# Reading a nanobody interface with an LprI family protein

The target, a lysozyme inhibitor LprI family protein from Burkholderiales: MRCTLLALATVSIVTLSHAKVDCKKAMTTLDINACAQADFEVVEKKLNDTYRRVMKSLSKPDEGLAYAEIKKGLIEAQRAWVVFRQKDCDAYYTLHASGTIRTVMYIGCMQNHAEQRIKALEEYAL

The starting binder, a nanobody: DVQLVESGGGLVQPGGSLRLSCAASESPSMRFVMAWYRQGPGEQRELVAVIFSLGTTNYADSVKGRFTISRDNAKNMVYLLMSNLRPEDTAVYYCNRLDDEPWGQGTQVTVSS

Structure prediction before any mutation:
Amino acid sequence: MRCTLLALATVSIVTLSHAKVDCKKAMTTLDINACAQADFEVVEKKLNDTYRRVMKSLSKPDEGLAYAEIKKGLIEAQRAWVVFRQKDCDAYYTLHASGTIRTVMYIGCMQNHAEQRIKALEEYAL
Amino acid sequence: DVQLVESGGGLVQPGGSLRLSCAASESPSMRFVMAWYRQGPGEQRELVAVIFSLGTTNYADSVKGRFTISRDNAKNMVYLLMSNLRPEDTAVYYCNRLDDEPWGQGTQVTVSS
């Protein structure tokens, strides 16, 4: 029972110190990782918005079976791409397994793939 | 391996300015987190400035307001503009992808009256 009270206090202190990172003050590894993650989340949101917009453009009624086949193919391609990105960046993370950089390098890998995918998805916009 | 080459150091009087440059030997993405570090005589290497992938910058308290990190993604270049230099800024300066091996040779900055 004693440890639960200390754990609650400790979680509150740790959570508050890292729950709201000011990225104009991020100079520790932990804070830099959090801010790199925040930038990645902005790009990931853009990827998801782009995918939804493209899928909506392919859902117009009676543009023919070609739109349905393109949409099906793109769903399958996106699922394969998600798996590919994960494995590629896992390999990249292993390459940098030693050192403090590995989390930022992983985030950078994931973000770079997302940016490339956004450009590729925009080729399908009708 | 990416090879980062630092340049632009030199001897300068207190209050002076220098602009350091960091070039990549290959065409790596300079859009990820990039940083400047410095190492004074007998000291550990310390983080001086960081630039994040979407352009946010941050600085060590000892250099805030005097140093500016910037990036030119088209040229694959990262810069450190140092102004109002002080003797305690004397160090070898390194650019890096955030504590990533191997380090470049660095560029010596000496601030001396």

The site combines target helix residues, including I32, D39, V104, M105, N112 and E115, with loop residues C23 to T28, H96 and R102. Numbering is sequential along each chain, with no antibody scheme applied. All structures and effects here are model predictions, untested by experiment.

## 1. Positions 58 and 100

It seems that N to D at position 58 with D to S at position 100 is very unfavorable to predicted binding. In CDR2, N58 hydrogen-bonds to the backbone of target K25 and A26, while D100 in CDR3 only grazes target H96. Aspartate lacks asparagine's hydrogen-bond donor, a possible cause, but the variant yields no reliable pose.

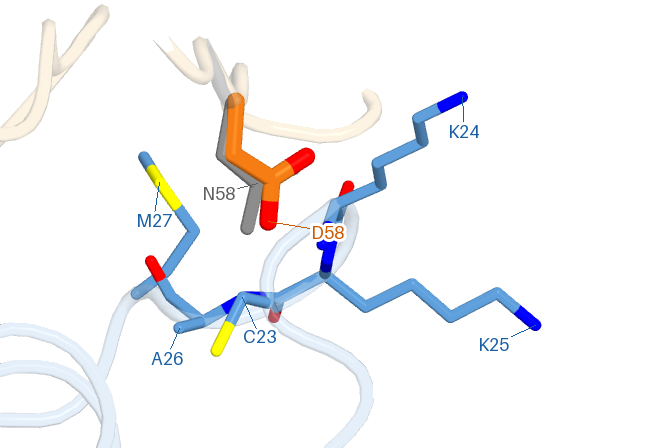
N to D at position 58, overlaid on the earlier pose near target C23 to M27, with the old side chain gray, the new orange and target residues blue. Only one of the repeated predictions is pictured each time, with dashes for its possible hydrogen bonds; the text follows the consensus of the predictions, so the two can differ.

## 2. Positions 53 and 99

Computationally, the binder carrying S to N at position 53 and D to K at position 99 binds far worse than the running best. S53 in CDR2 hydrogen-bonds to target D39 and Q111; D99 in CDR3 brushes target T100. Crowding at 53 or charge reversal at 99 could be responsible, and the placement is too uncertain to tell.

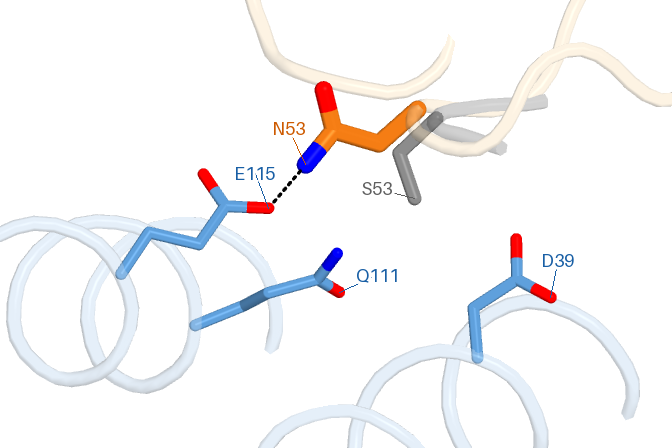
S to N at position 53, with target D39, Q111 and E115.

## 3. Position 52

The variant with F to N at position 52 is predicted to bind much less strongly than the running best. The CDR2 phenylalanine rests against target A26, I32 and C35. A smaller, polar amide probably cannot cover this hydrophobic patch, and no convincing complex emerges.

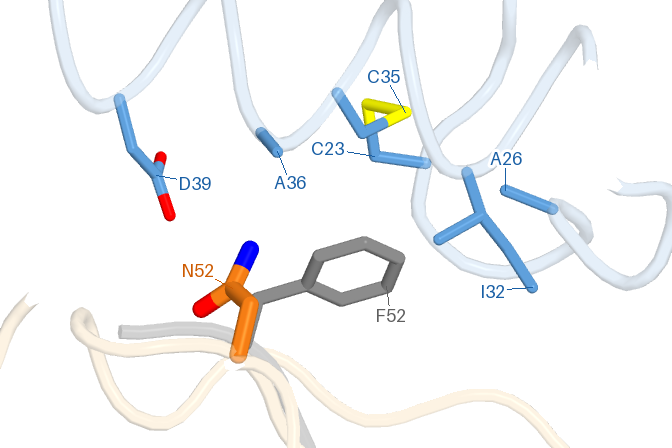
F to N at position 52, overlaid on the earlier pose near target A26, I32 and C35.

## 4. Positions 33 and 54

The computed affinity conferred by V to F at position 33 and L to Y at position 54 trails far behind that of the running best. V33 in CDR1 meets target V104, and L54 in CDR2 lies against target D39 and V42. Either new ring might be hard to accommodate, though the variant's position remains unresolved.

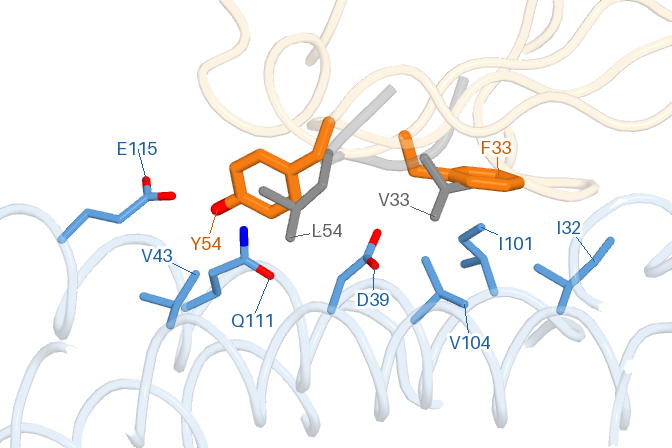
V to F at position 33 and L to Y at position 54, overlaid on the earlier pose near target D39 and V104.

## 5. Positions 33 and 54

Under V to H at position 33 and L to R at position 54, the interface is expected to become much weaker. Larger, polar side chains replace the aliphatic ones beside target V104 and V42. Again there is no dependable pose, and the two effects cannot be separated.

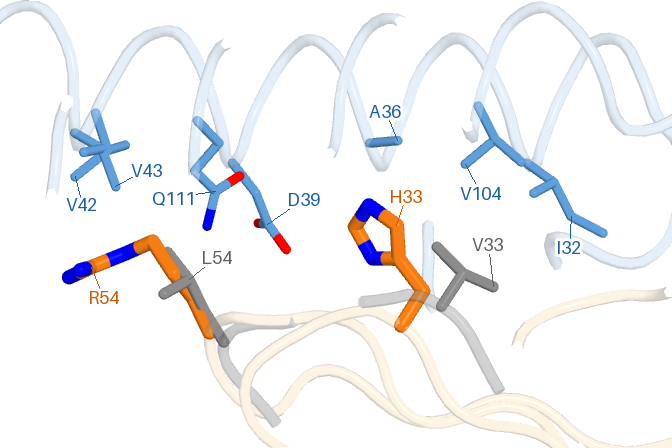
V to H at position 33 and L to R at position 54, with target D39, V42 and V104.

## 6. Positions 98 and 101

Placed in the running best, L to F at position 98 and E to D at position 101 shift predicted binding favorably. In CDR3, F98 keeps leucine's contacts with target I32 and V104 and trades target I101 for T29. Binder D101 forms a salt bridge with target R102, whereas the glutamate has no lasting partner. Broader packing, charge pairing or both may help, and both substitutions are carried forward.

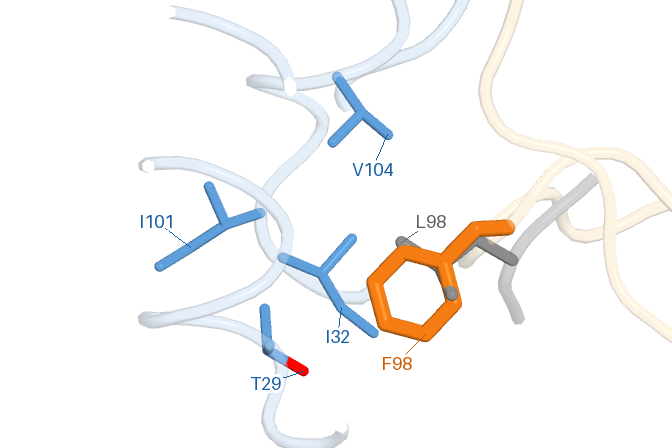
L to F at position 98, with target T29, I32, I101 and V104.

## 7. Positions 32 and 54

It seems that F to V at position 32 with L to Y at position 54 is highly unfavorable to modelled binding. F32 in CDR1 covers target Y92, M105 and G108, a span valine may be too short for. However, tyrosine at 54 also appears in variant 4, and neither variant docks convincingly.

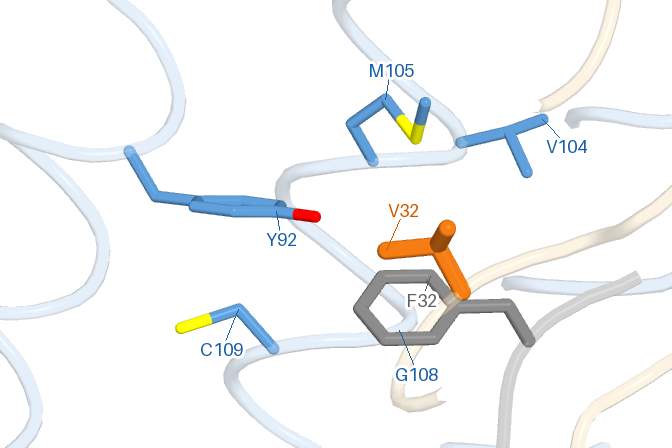
F to V at position 32, with target Y92, M105 and G108.

## 8. Positions 33 and 100

Computationally, the binder carrying V to T at position 33 and D to A at position 100 compares unfavorably with the running best. Threonine, like valine, only skims target I32 and A36. Alanine loosens the contact D100 makes with target M105, and binder F32 and R97 lose M105 too. This may outweigh gains elsewhere, such as binder F98 reaching target I101.

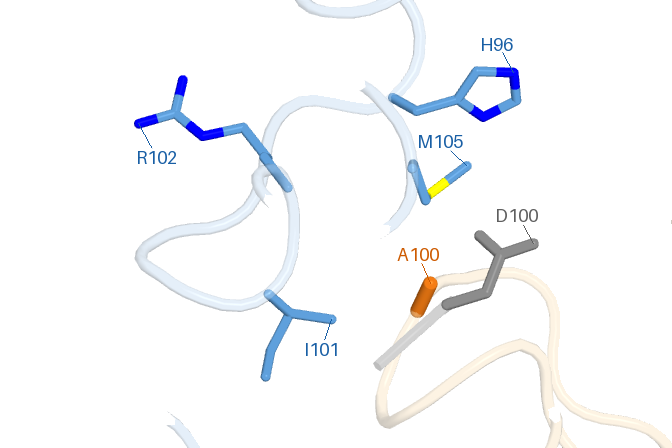
D to A at position 100, with target H96, I101, R102 and M105.

## 9. Position 28

The variant with P to S at position 28 is predicted to bind more strongly than the running best. Both residues merely graze target N112, so contacts do not explain the gain. Serine may let CDR1 relax by removing proline's backbone constraint, and it is carried forward.

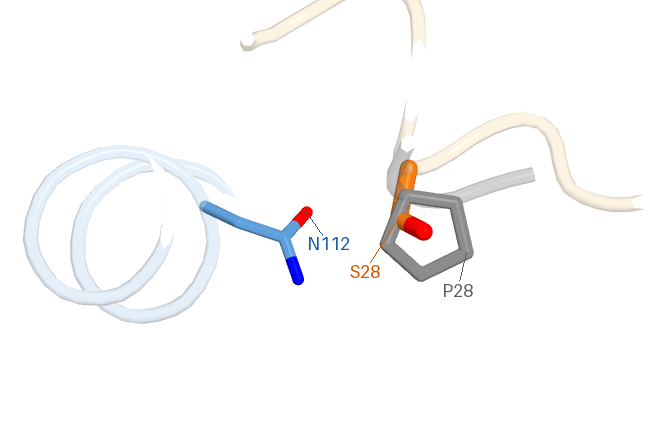
P to S at position 28, with target N112.

## 10. Positions 50 and 99

The expected affinity conferred by V to W at position 50 and D to W at position 99 falls far below that of the running best. V50 in CDR2 lightly touches target A26, M27 and I32, while binder D99 lies against target R102. The tryptophans may be too bulky, and an acid beside an arginine is lost. No trustworthy pose results.

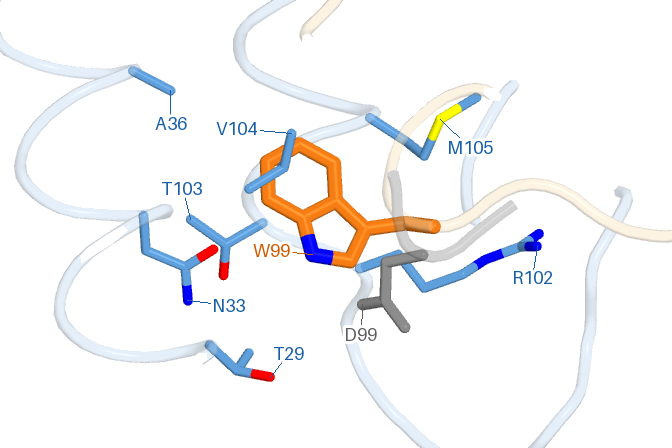
D to W at position 99, overlaid on the earlier pose near target R102, V104 and M105.

## 11. Positions 31 and 98

Under R to S at position 31 and F to Y at position 98, the modelled interface becomes stronger. R31 in CDR1 forms a salt bridge with target E115 but sits near the like-charged target K119. Serine removes that presumed repulsion and hydrogen-bonds to target N112 and E115. Y98 retains the ring's packing and adds a hydrogen bond to target T29. Either change could help, and both are carried forward.

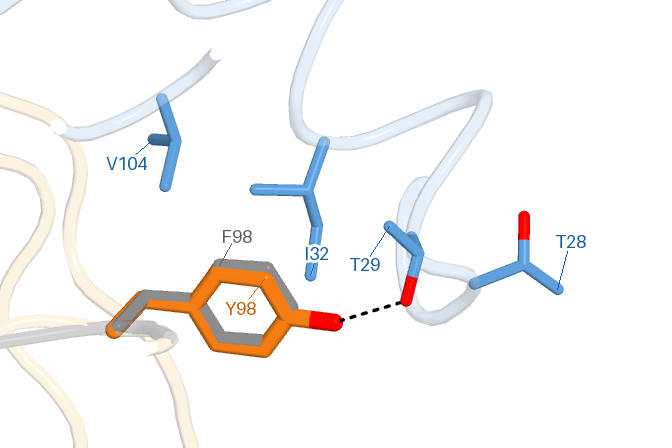
F to Y at position 98, with target T28, T29, I32 and V104.

## 12. Position 54

Placed in the running best, L to R at position 54 leaves predicted binding about where it was. Arginine still lies against target D39 and V42, but loses the backbone hydrogen bond to D39 and forms no salt bridge. Leucine stays. This tolerance suggests that histidine at 33 is the problem in variant 5, although the backgrounds differ.

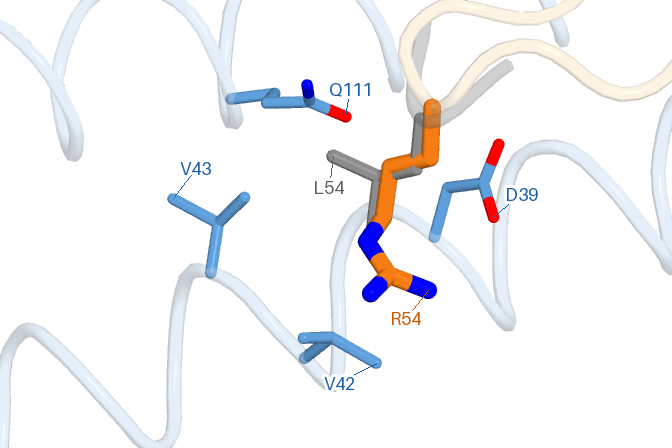
L to R at position 54, with target D39, V42, V43 and Q111.

## 13. Positions 34 and 98

It seems that M to L at position 34 with Y to F at position 98 is inconsequential for computed binding. Neither CDR1 residue at 34 engages the target steadily. F98 gives up the hydrogen bond to target T29 but keeps the packing, suggesting that the ring matters more than its hydroxyl. Neither substitution is kept.

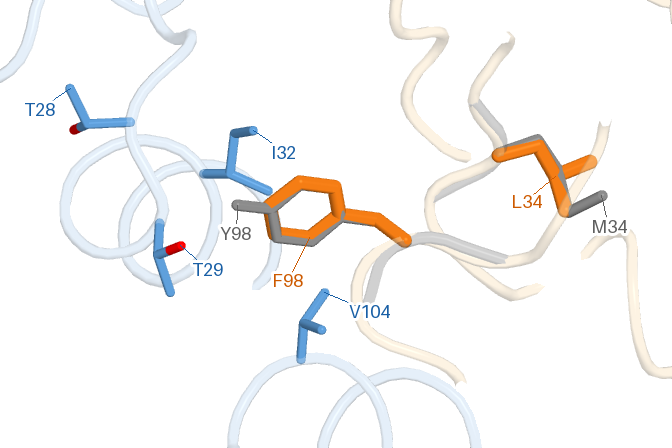
M to L at position 34 and Y to F at position 98, with target T29, I32 and V104.

## 14. Positions 32 and 58

Computationally, the binder carrying F to Y at position 32 and N to D at position 58 binds much worse than the running best. It adopts a different pose. Binder residue 32 moves from target M105, G108 and C109 to N112, E115 and K119. Residue 58 abandons the backbone of target C23, K25 and A26 for I32, I101 and V104. As in variant 1, the missing amide is a plausible cause.

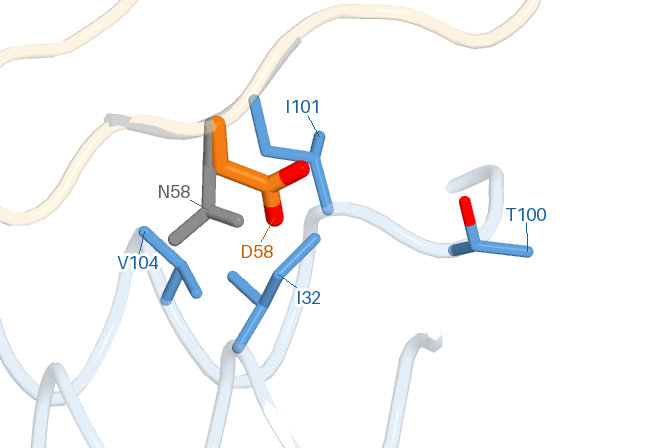
N to D at position 58, with the old binder overlaid on the new pose near target I32, I101 and V104.

## 15. Positions 31 and 98

The variant with S to L at position 31 and Y to K at position 98 is predicted to bind far less strongly than the running best. L31 loses serine's hydrogen bonds to target N112 and E115. K98 still hydrogen-bonds to target T29 and touches I32, but loses V104. Binder F32 and V33 also shed contacts, which new packing by binder M30 apparently cannot offset.

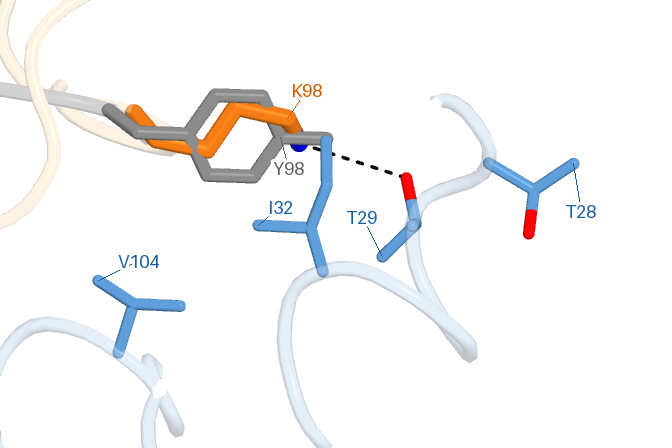
Y to K at position 98, with target T28, T29, I32 and V104.

## 16. Position 59

The modelled affinity conferred by Y to L at position 59 roughly equals that of the running best. Both side chains at this CDR2 position only brush target M27, so little seems to depend on the ring. Binder D99 gains a backbone hydrogen bond to target R102 without evident benefit, and tyrosine stays.

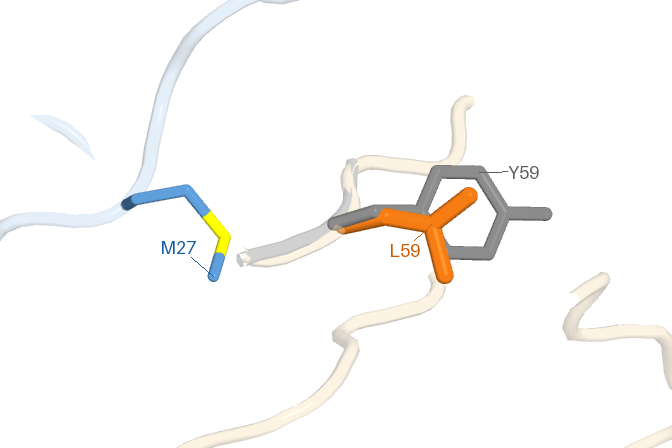
Y to L at position 59, with target M27.

## 17. Positions 58 and 59

Under N to F at position 58 and Y to Q at position 59, the interface is expected to weaken greatly. The pose changes: F58 leaves the target's C23 to M27 loop for I32, I101 and V104, and Q59 has no stable contact. Since 59 tolerates leucine, the likelier cause is phenylalanine's inability to replace the hydrogen bonds of N58.

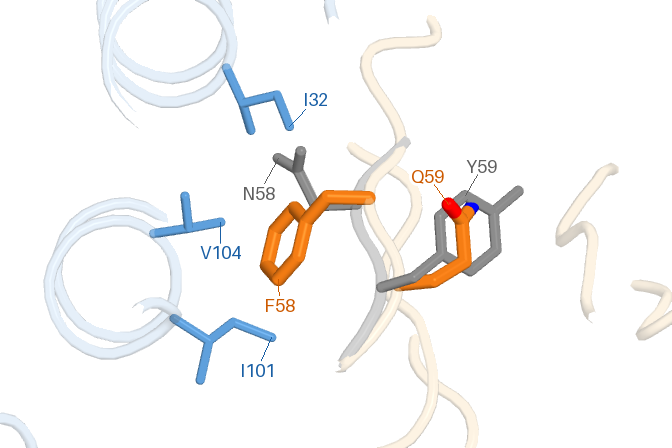
N to F at position 58 and Y to Q at position 59, with the old binder overlaid on the new pose near target I32, I101 and V104.

## 18. Positions 52 and 98

Placed in the running best, F to Y at position 52 and Y to F at position 98 shift predicted binding very unfavorably. The binder slides. Y52 leaves target A26, I32 and C35 and hydrogen-bonds to the backbone of target V104 and G108. F98 moves to target Y92, M105 and G108, and binder D100 loses its salt bridge with target R102. Phenylalanine at 98 is tolerated in variant 13, so the hydroxyl at 52 probably suits the original patch poorly.

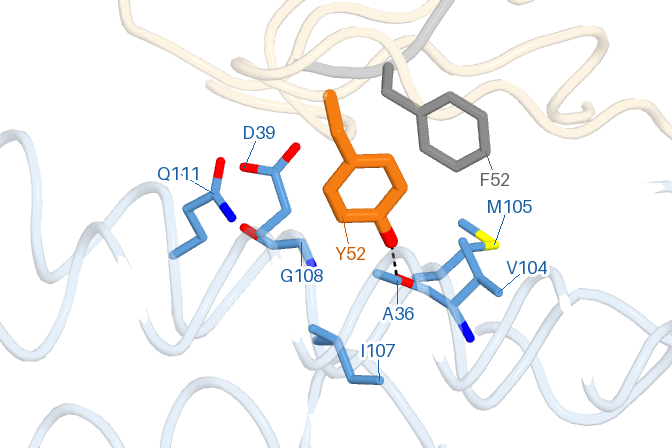
F to Y at position 52, with target A36, V104, I107 and G108.

## What this target wants

The best design overall is variant 11, predicted to bind far better than the start, with a confidently modelled interface. It carries P to S at position 28, R to S at position 31, L to Y at position 98 and E to D at position 101.

Its sequence: DVQLVESGGGLVQPGGSLRLSCAASESSSMSFVMAWYRQGPGEQRELVAVIFSLGTTNYADSVKGRFTISRDNAKNMVYLLMSNLRPEDTAVYYCNRYDDDPWGQGTQVTVSS

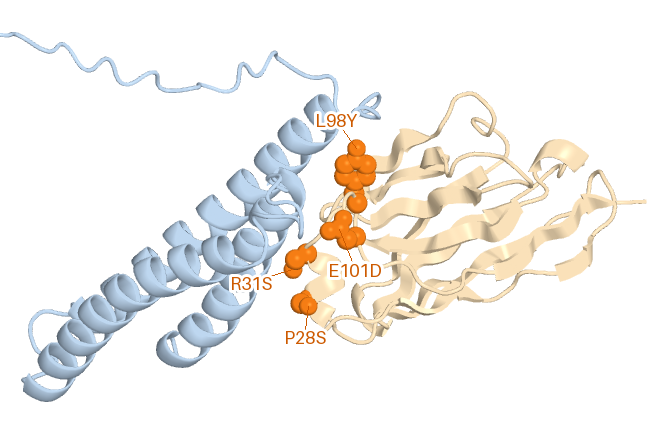
The final complex, with the target pale blue, the binder pale orange and side chains that differ from the start as orange spheres.

The predictions favor a hydrophobic center: binder F52 against target A26, I32, C35 and A36, F32 against target M105, G108 and C109, a compact V33, and tyrosine or phenylalanine at 98 over target T29, I32 and V104.

Around it, they favor small polar side chains: binder N58 for the target loop's backbone, S53 for target Q111, S31 for target N112 and E115, and D100 for target R102. Serine is also preferred to proline at 28. Binder positions 34, 54 and 59 accept some change.

The predictions argue against polar groups at 52, losing the amide at 58, added bulk at 33 or 50, tyrosine at 54, lysine at 98 and replacing the acids at 99 or 100. Apart from asparagine at 52, these warnings rest on paired substitutions and remain inferences.